Mutations in a minibinder against the UPF0301 protein Bresu_0812

A glycine lies in a β-strand at the heart of the site on the target, the UPF0301 protein Bresu_0812. It has no side chain, and it sits between a charged loop on one side and a run of nonpolar residues on the other. All structures and binding outcomes described here are computed predictions, and none has been measured in an experiment.

Target sequence: MTAFEPLTGRLLVAMPGIGDPRFEHAVILVCAHDPDHAMGLRIDRPAPGVALKGVLTKLDVAAPDRTAATPVLVGGPVERERGFVLHTDDWMVDDSSSPVSEGLALTATREALAAMTDPLAGPRRAVLLLGYAGWGEGQLEEELAENVWLTADADLDLLFDTDFDTKWARALAGIGVDAARLSSQSGRA

Starting minibinder, 66 residues: MELIREDEEDGYKLYYFVDDGTVWYLFVHKDNFFLIRAEDDEELEKIIKKIIERLGDTTLKDILNR

In the starting model, the binder's fourth strand pairs with the backbone of that glycine, target G83, and of target E81. Its second helix lies across target F84 and reaches target H37. Each variant is made from, and compared with, the incumbent, meaning the best design so far.

(1) L26->N, in the binder's third strand, gives a large predicted loss. The leucine only grazes target L113, yet with asparagine the binder cannot be placed reliably on the target. So slight a contact does not explain the result. The leucine may support the binder's own fold, where a polar amide would be a poor substitute.

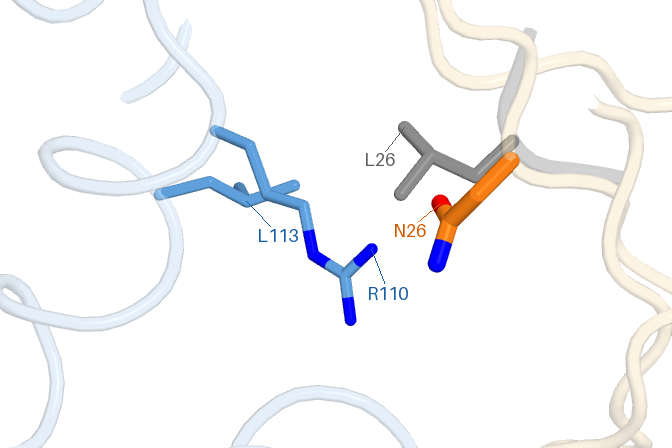
L26->N overlaid on the incumbent's pose near target R110 and L113, with the old side chain gray, the new one orange and target residues blue. In every panel, a dashed line is a polar contact in that particular model; the text counts only contacts that most of the models share.

(2) R66->A, at the binder's C-terminus, scores about level with the incumbent and is not kept. The arginine rests against target H37 and shares a backbone hydrogen bond with it. Alanine retains the packing without that bond, which suggests that neither the bond nor the positive charge contributes much.

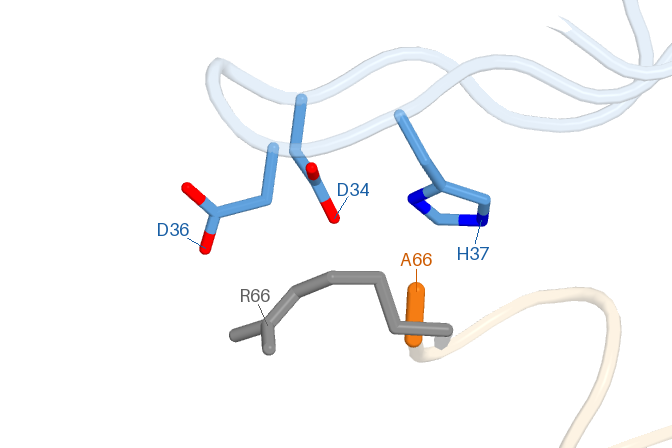
R66->A beside target D34, D36 and H37.

(3) F33->A, in the fourth strand, scores far below the incumbent. F33 pairs its backbone with target G83 and sets its ring among target G83, F84, V85, A108, T109, L113 and L128. The alanine variant has no dependable bound arrangement, probably because a methyl group leaves this largely nonpolar pocket empty.

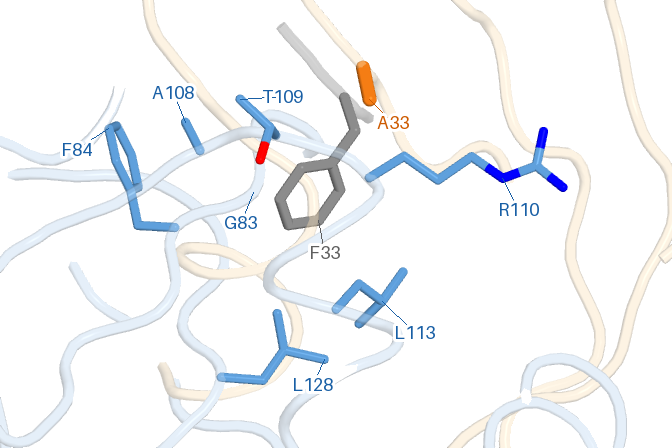
F33->A overlaid on the incumbent's pose, among target residues including G83, F84, L113 and L128.

(4) F33->Q brings a large predicted loss. Glutamine is long enough to reach into the space the ring occupies, but the binder's position is again uncertain. A flexible amide presumably offers too little nonpolar surface to target L113 and L128, and it is costly to remove from water.

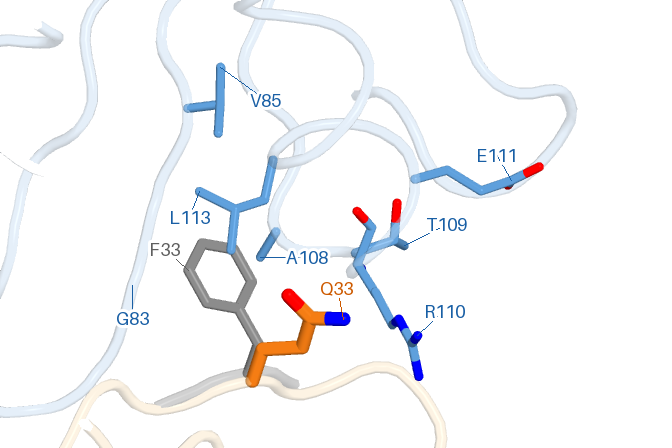
F33->Q overlaid on the incumbent's pose, near target G83, V85, A108 and L113.

(5) Y15->S, in the second strand, scores below the incumbent. The tyrosine lies against target R110 and hydrogen-bonds to it, whereas serine makes no lasting contact. Elsewhere, binder D19 loses contacts with target L52 and G54, and binder N32 loses its bond to target R82. New contacts, including a salt bridge from binder R66 to target E79, do not make up the difference. Serine keeps a hydroxyl but appears to lack the reach and flat face that suit an arginine partner.

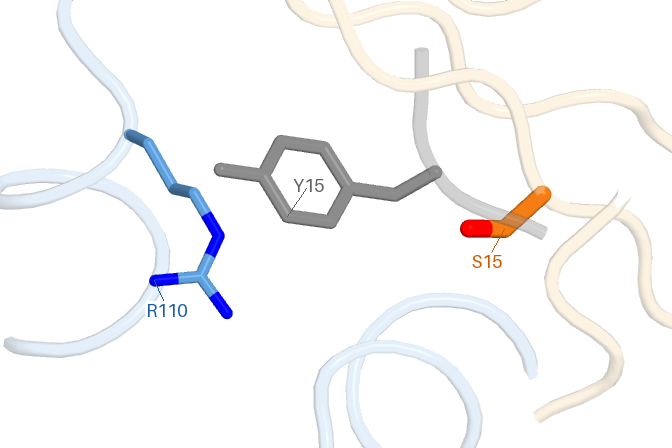
Y15->S next to target R110.

(6) F33->H with I36->Y, both in the fourth strand, produces a large predicted loss. In the incumbent, F33 fills the pocket at target G83 and I36 leans on target E81, but the variant yields no trustworthy complex. Histidine's smaller, more polar ring is a plausible cause given the earlier results at position 33, although the two mutations cannot be separated.

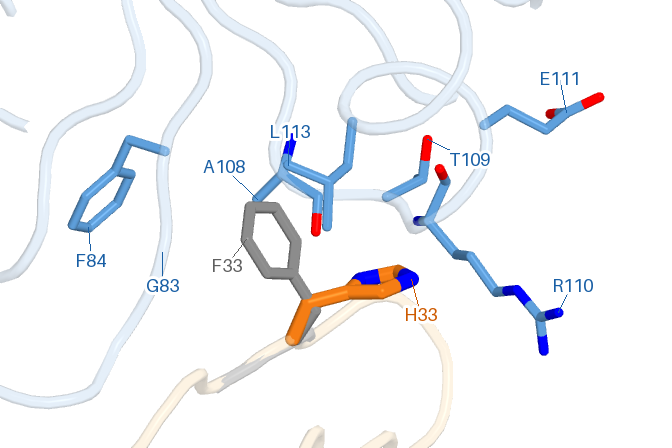
F33->H overlaid on the incumbent's pose, near target G83, F84, T109 and L113.

(7) With F33->Y, the design scores below the incumbent. Tyrosine still touches target G83, T109, L113 and L128 and also meets R110, but the backbone pairing with G83 and the packing against F84, V85 and A108 disappear. Binder F17 also parts from target V55. The pocket seems unable to take the added hydroxyl without displacing the strand.

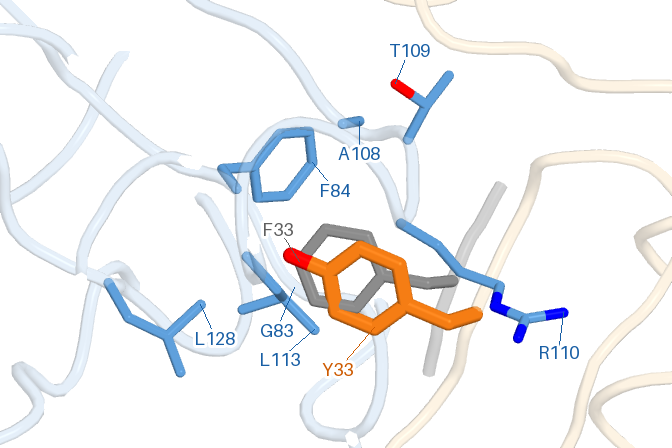
F33->Y among target G83, F84, A108, T109, R110, L113 and L128.

(8) L35->P, in the fourth strand, falls far below the incumbent. The leucine pairs its backbone with target E81 and contacts target L130. Proline keeps the L130 contact and adds target L52, but the pairing is gone, and binder I36 and I47 separate from target E81. Proline lacks an amide hydrogen and restricts the backbone, so it probably disrupts the strand edge that joins the two proteins.

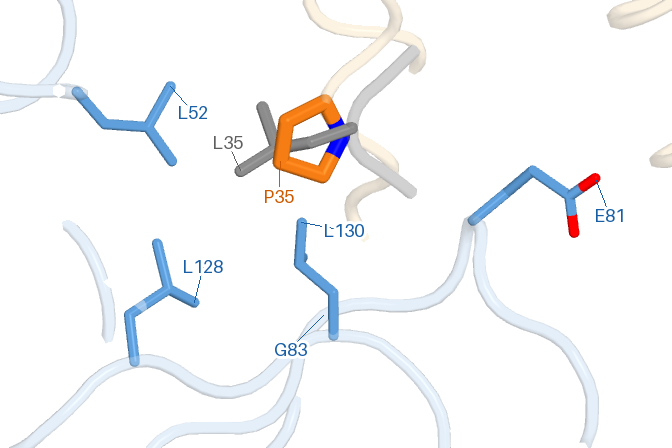
L35->P with target L52, E81, G83, L128 and L130.

(9) K61->H, in the second helix, leaves the prediction essentially unchanged and is not carried forward. The lysine only brushes target D95 and S98, and histidine has no consistent partner. The position appears peripheral to the interface.

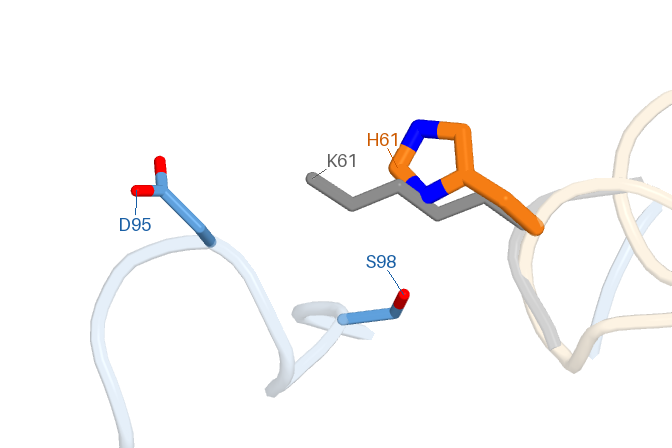
K61->H near target D95 and S98.

(10) For F33->W, the predicted loss is large. Tryptophan preserves the pairing with target G83, hydrogen-bonds to the backbone of target A108 and T109, and reaches target R110 and L130. It gives up packing against target V85 and A108, while binder D19 slips off target L52. These contacts alone do not explain so large a loss, but the bigger ring may fit the pocket only with strain.

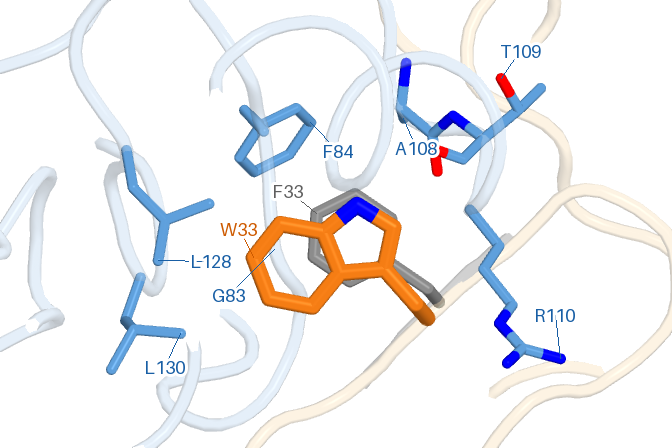
F33->W among target G83, F84, A108, T109, R110, L128 and L130.

(11) T58->R, in the loop between the binder's helices, gives a predicted gain and becomes the incumbent. The threonine offers only a backbone hydrogen bond with target R82. Arginine keeps it and adds a salt bridge to target E79 and a hydrogen bond to target Y132. Its length and positive charge probably let it engage polar groups beyond threonine's reach.

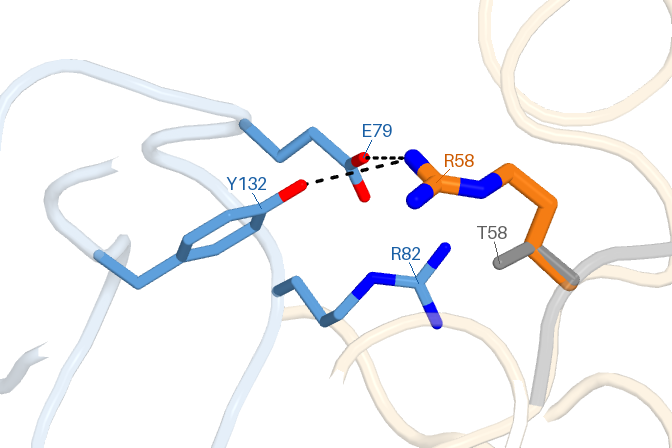
T58->R with target E79, R82 and Y132.

(12) L64->F, in the second helix, combined with terminal R66->I, scores below the new incumbent. Phenylalanine retains the leucine's contacts with target C31, A32 and H37 and adds M39 and L106, while isoleucine abandons the arginine's packing on H37. Binder I63 loses target M39, and binder R58 loses its bond to target Y132. The ring may be crowding its neighbours, but neither mutation is tested alone.

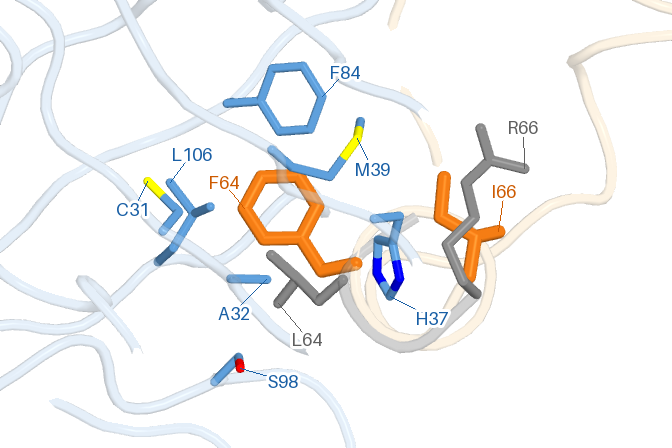
L64->F and R66->I near target C31, A32, H37, M39 and L106.

(13) N32->E, at the start of the fourth strand, scores above the incumbent and is kept alongside R58. In the incumbent, the asparagine makes only glancing contact with target R82 and A108. Glutamate forms a salt bridge with R82 and settles against A108. Binder F33 now also pairs its backbone with target A108, and binder V18 gains a backbone hydrogen bond with target K58. The matched charges may help seat the strand more closely.

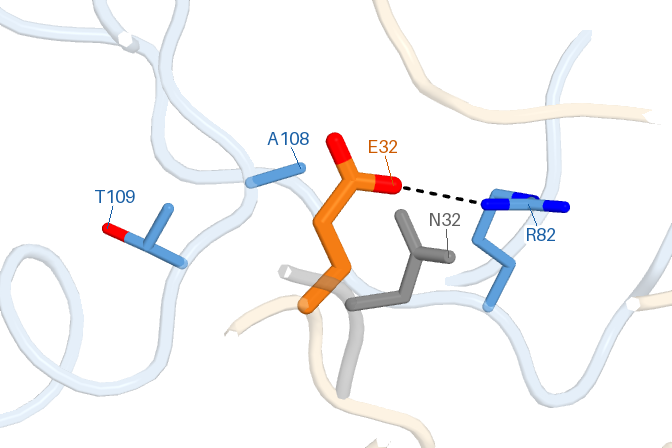
N32->E beside target R82, A108 and T109.

(14) L60->R, in the second helix, results in a large predicted loss. The leucine covers a patch formed by target F84, L106, T107 and A108, whereas arginine finds no stable contact. Binder F33 loses its packing on target V85 and its pairing with A108, and binder R58 moves near the like charge of target R82. A charged group likely cannot lie on this mostly nonpolar patch, and the disturbance seems to spread.

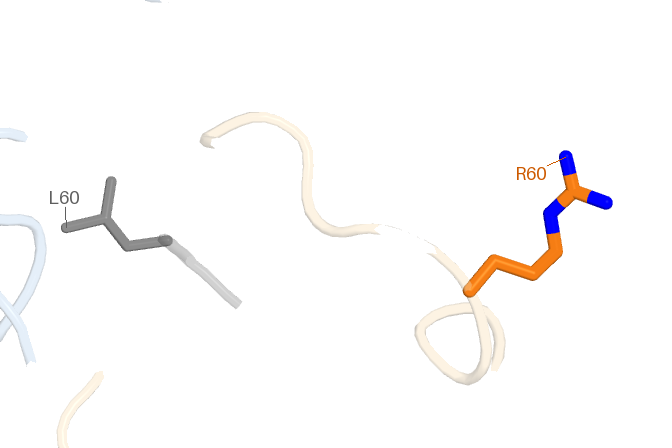
L60->R with the incumbent overlaid on the variant's pose, and no target residue near enough to be drawn.

(15) L55->N, in the first helix, together with L60->F yields a predicted gain, and both join the incumbent. Binder L55 has no persistent target contact, while the asparagine hydrogen-bonds to target R82. F60 covers the same patch as L60 and extends to target S98. Some contacts lapse, including binder V18 with target K58 and binder L64 with target C31. The gain could come from the new hydrogen bond, the broader nonpolar side chain or both.

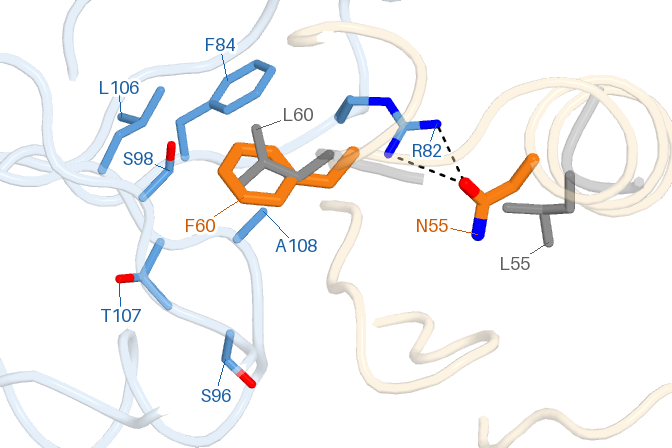
L55->N and L60->F with target R82, F84, S98, L106, T107 and A108.

(16) F34->D, in the fourth strand, scores below the incumbent. Both side chains lie against target E81 and R82, and aspartate adds a hydrogen bond to the R82 backbone. However, binder F33 loses its packing on target F84 and its pairing with A108, binder I51 leaves target E81, and binder R54 approaches the positive target R82. A small carboxylate may be repelled by E81 and give less support to its neighbours than the ring does.

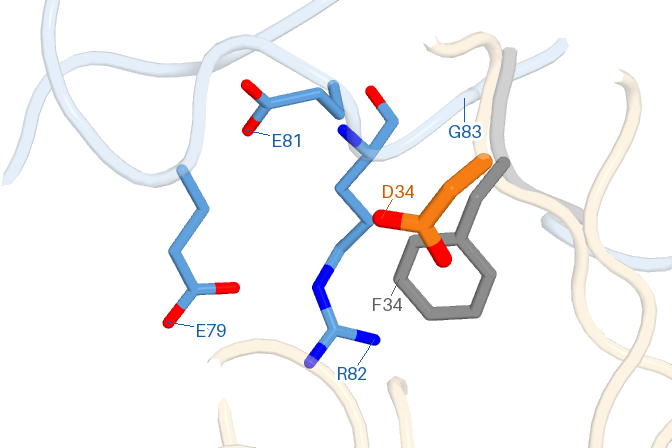
F34->D beside target E79, E81, R82 and G83.

(17) R37->E, in the loop after the fourth strand, with K50->S in the first helix, gives a predicted loss. Binder R37 only skims target G49 and V50, while binder K50 forms a salt bridge with target E81. Neither replacement holds a target contact. Removing the lysine's bridge is a plausible cause, but binder R54 forms its own bridge to E81, and the charge reversal at position 37 may also matter.

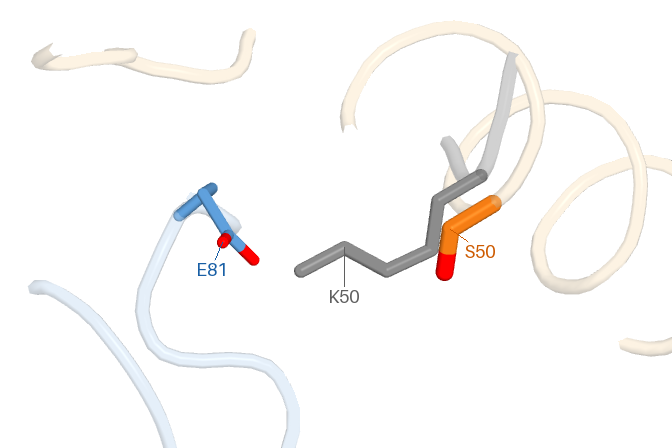
K50->S next to target E81.

The best design is variant 15, which carries N32->E, L55->N, T58->R and L60->F. It scores far above the starting design, and its interface is predicted with confidence.

Final sequence: MELIREDEEDGYKLYYFVDDGTVWYLFVHKDEFFLIRAEDDEELEKIIKKIIERNGDRTFKDILNR

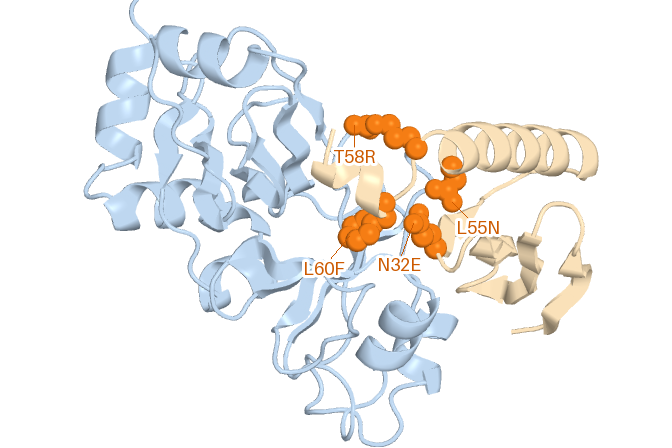
The final complex, with the target pale blue, the binder pale orange and the side chains that differ from the start as orange spheres.

The predictions favor a binder whose strand pairs with the target backbone at E81, G83 and A108, with phenylalanine at binder position 33 filling the pocket over the glycine. Smaller, more polar and larger replacements all score lower there, tyrosine least severely. Binder position 60 needs a nonpolar side chain, leucine or phenylalanine, against target F84 and L106. The models also favor keeping binder Y15 against target R110, along with binder L26, F34 and L35.

Around the target's charged loop, the predictions favor complementary polar groups. These are glutamate at binder position 32 for target R82, and arginine at binder position 58 near target E79 and Y132, although in the final model binder R54 holds the bridge to E79. Binder N55 and K50 fit this pattern, but neither is tested alone. The changes to avoid are proline in the pairing strand, aspartate at binder position 34 beside target E81, and polar or charged side chains at the nonpolar anchors.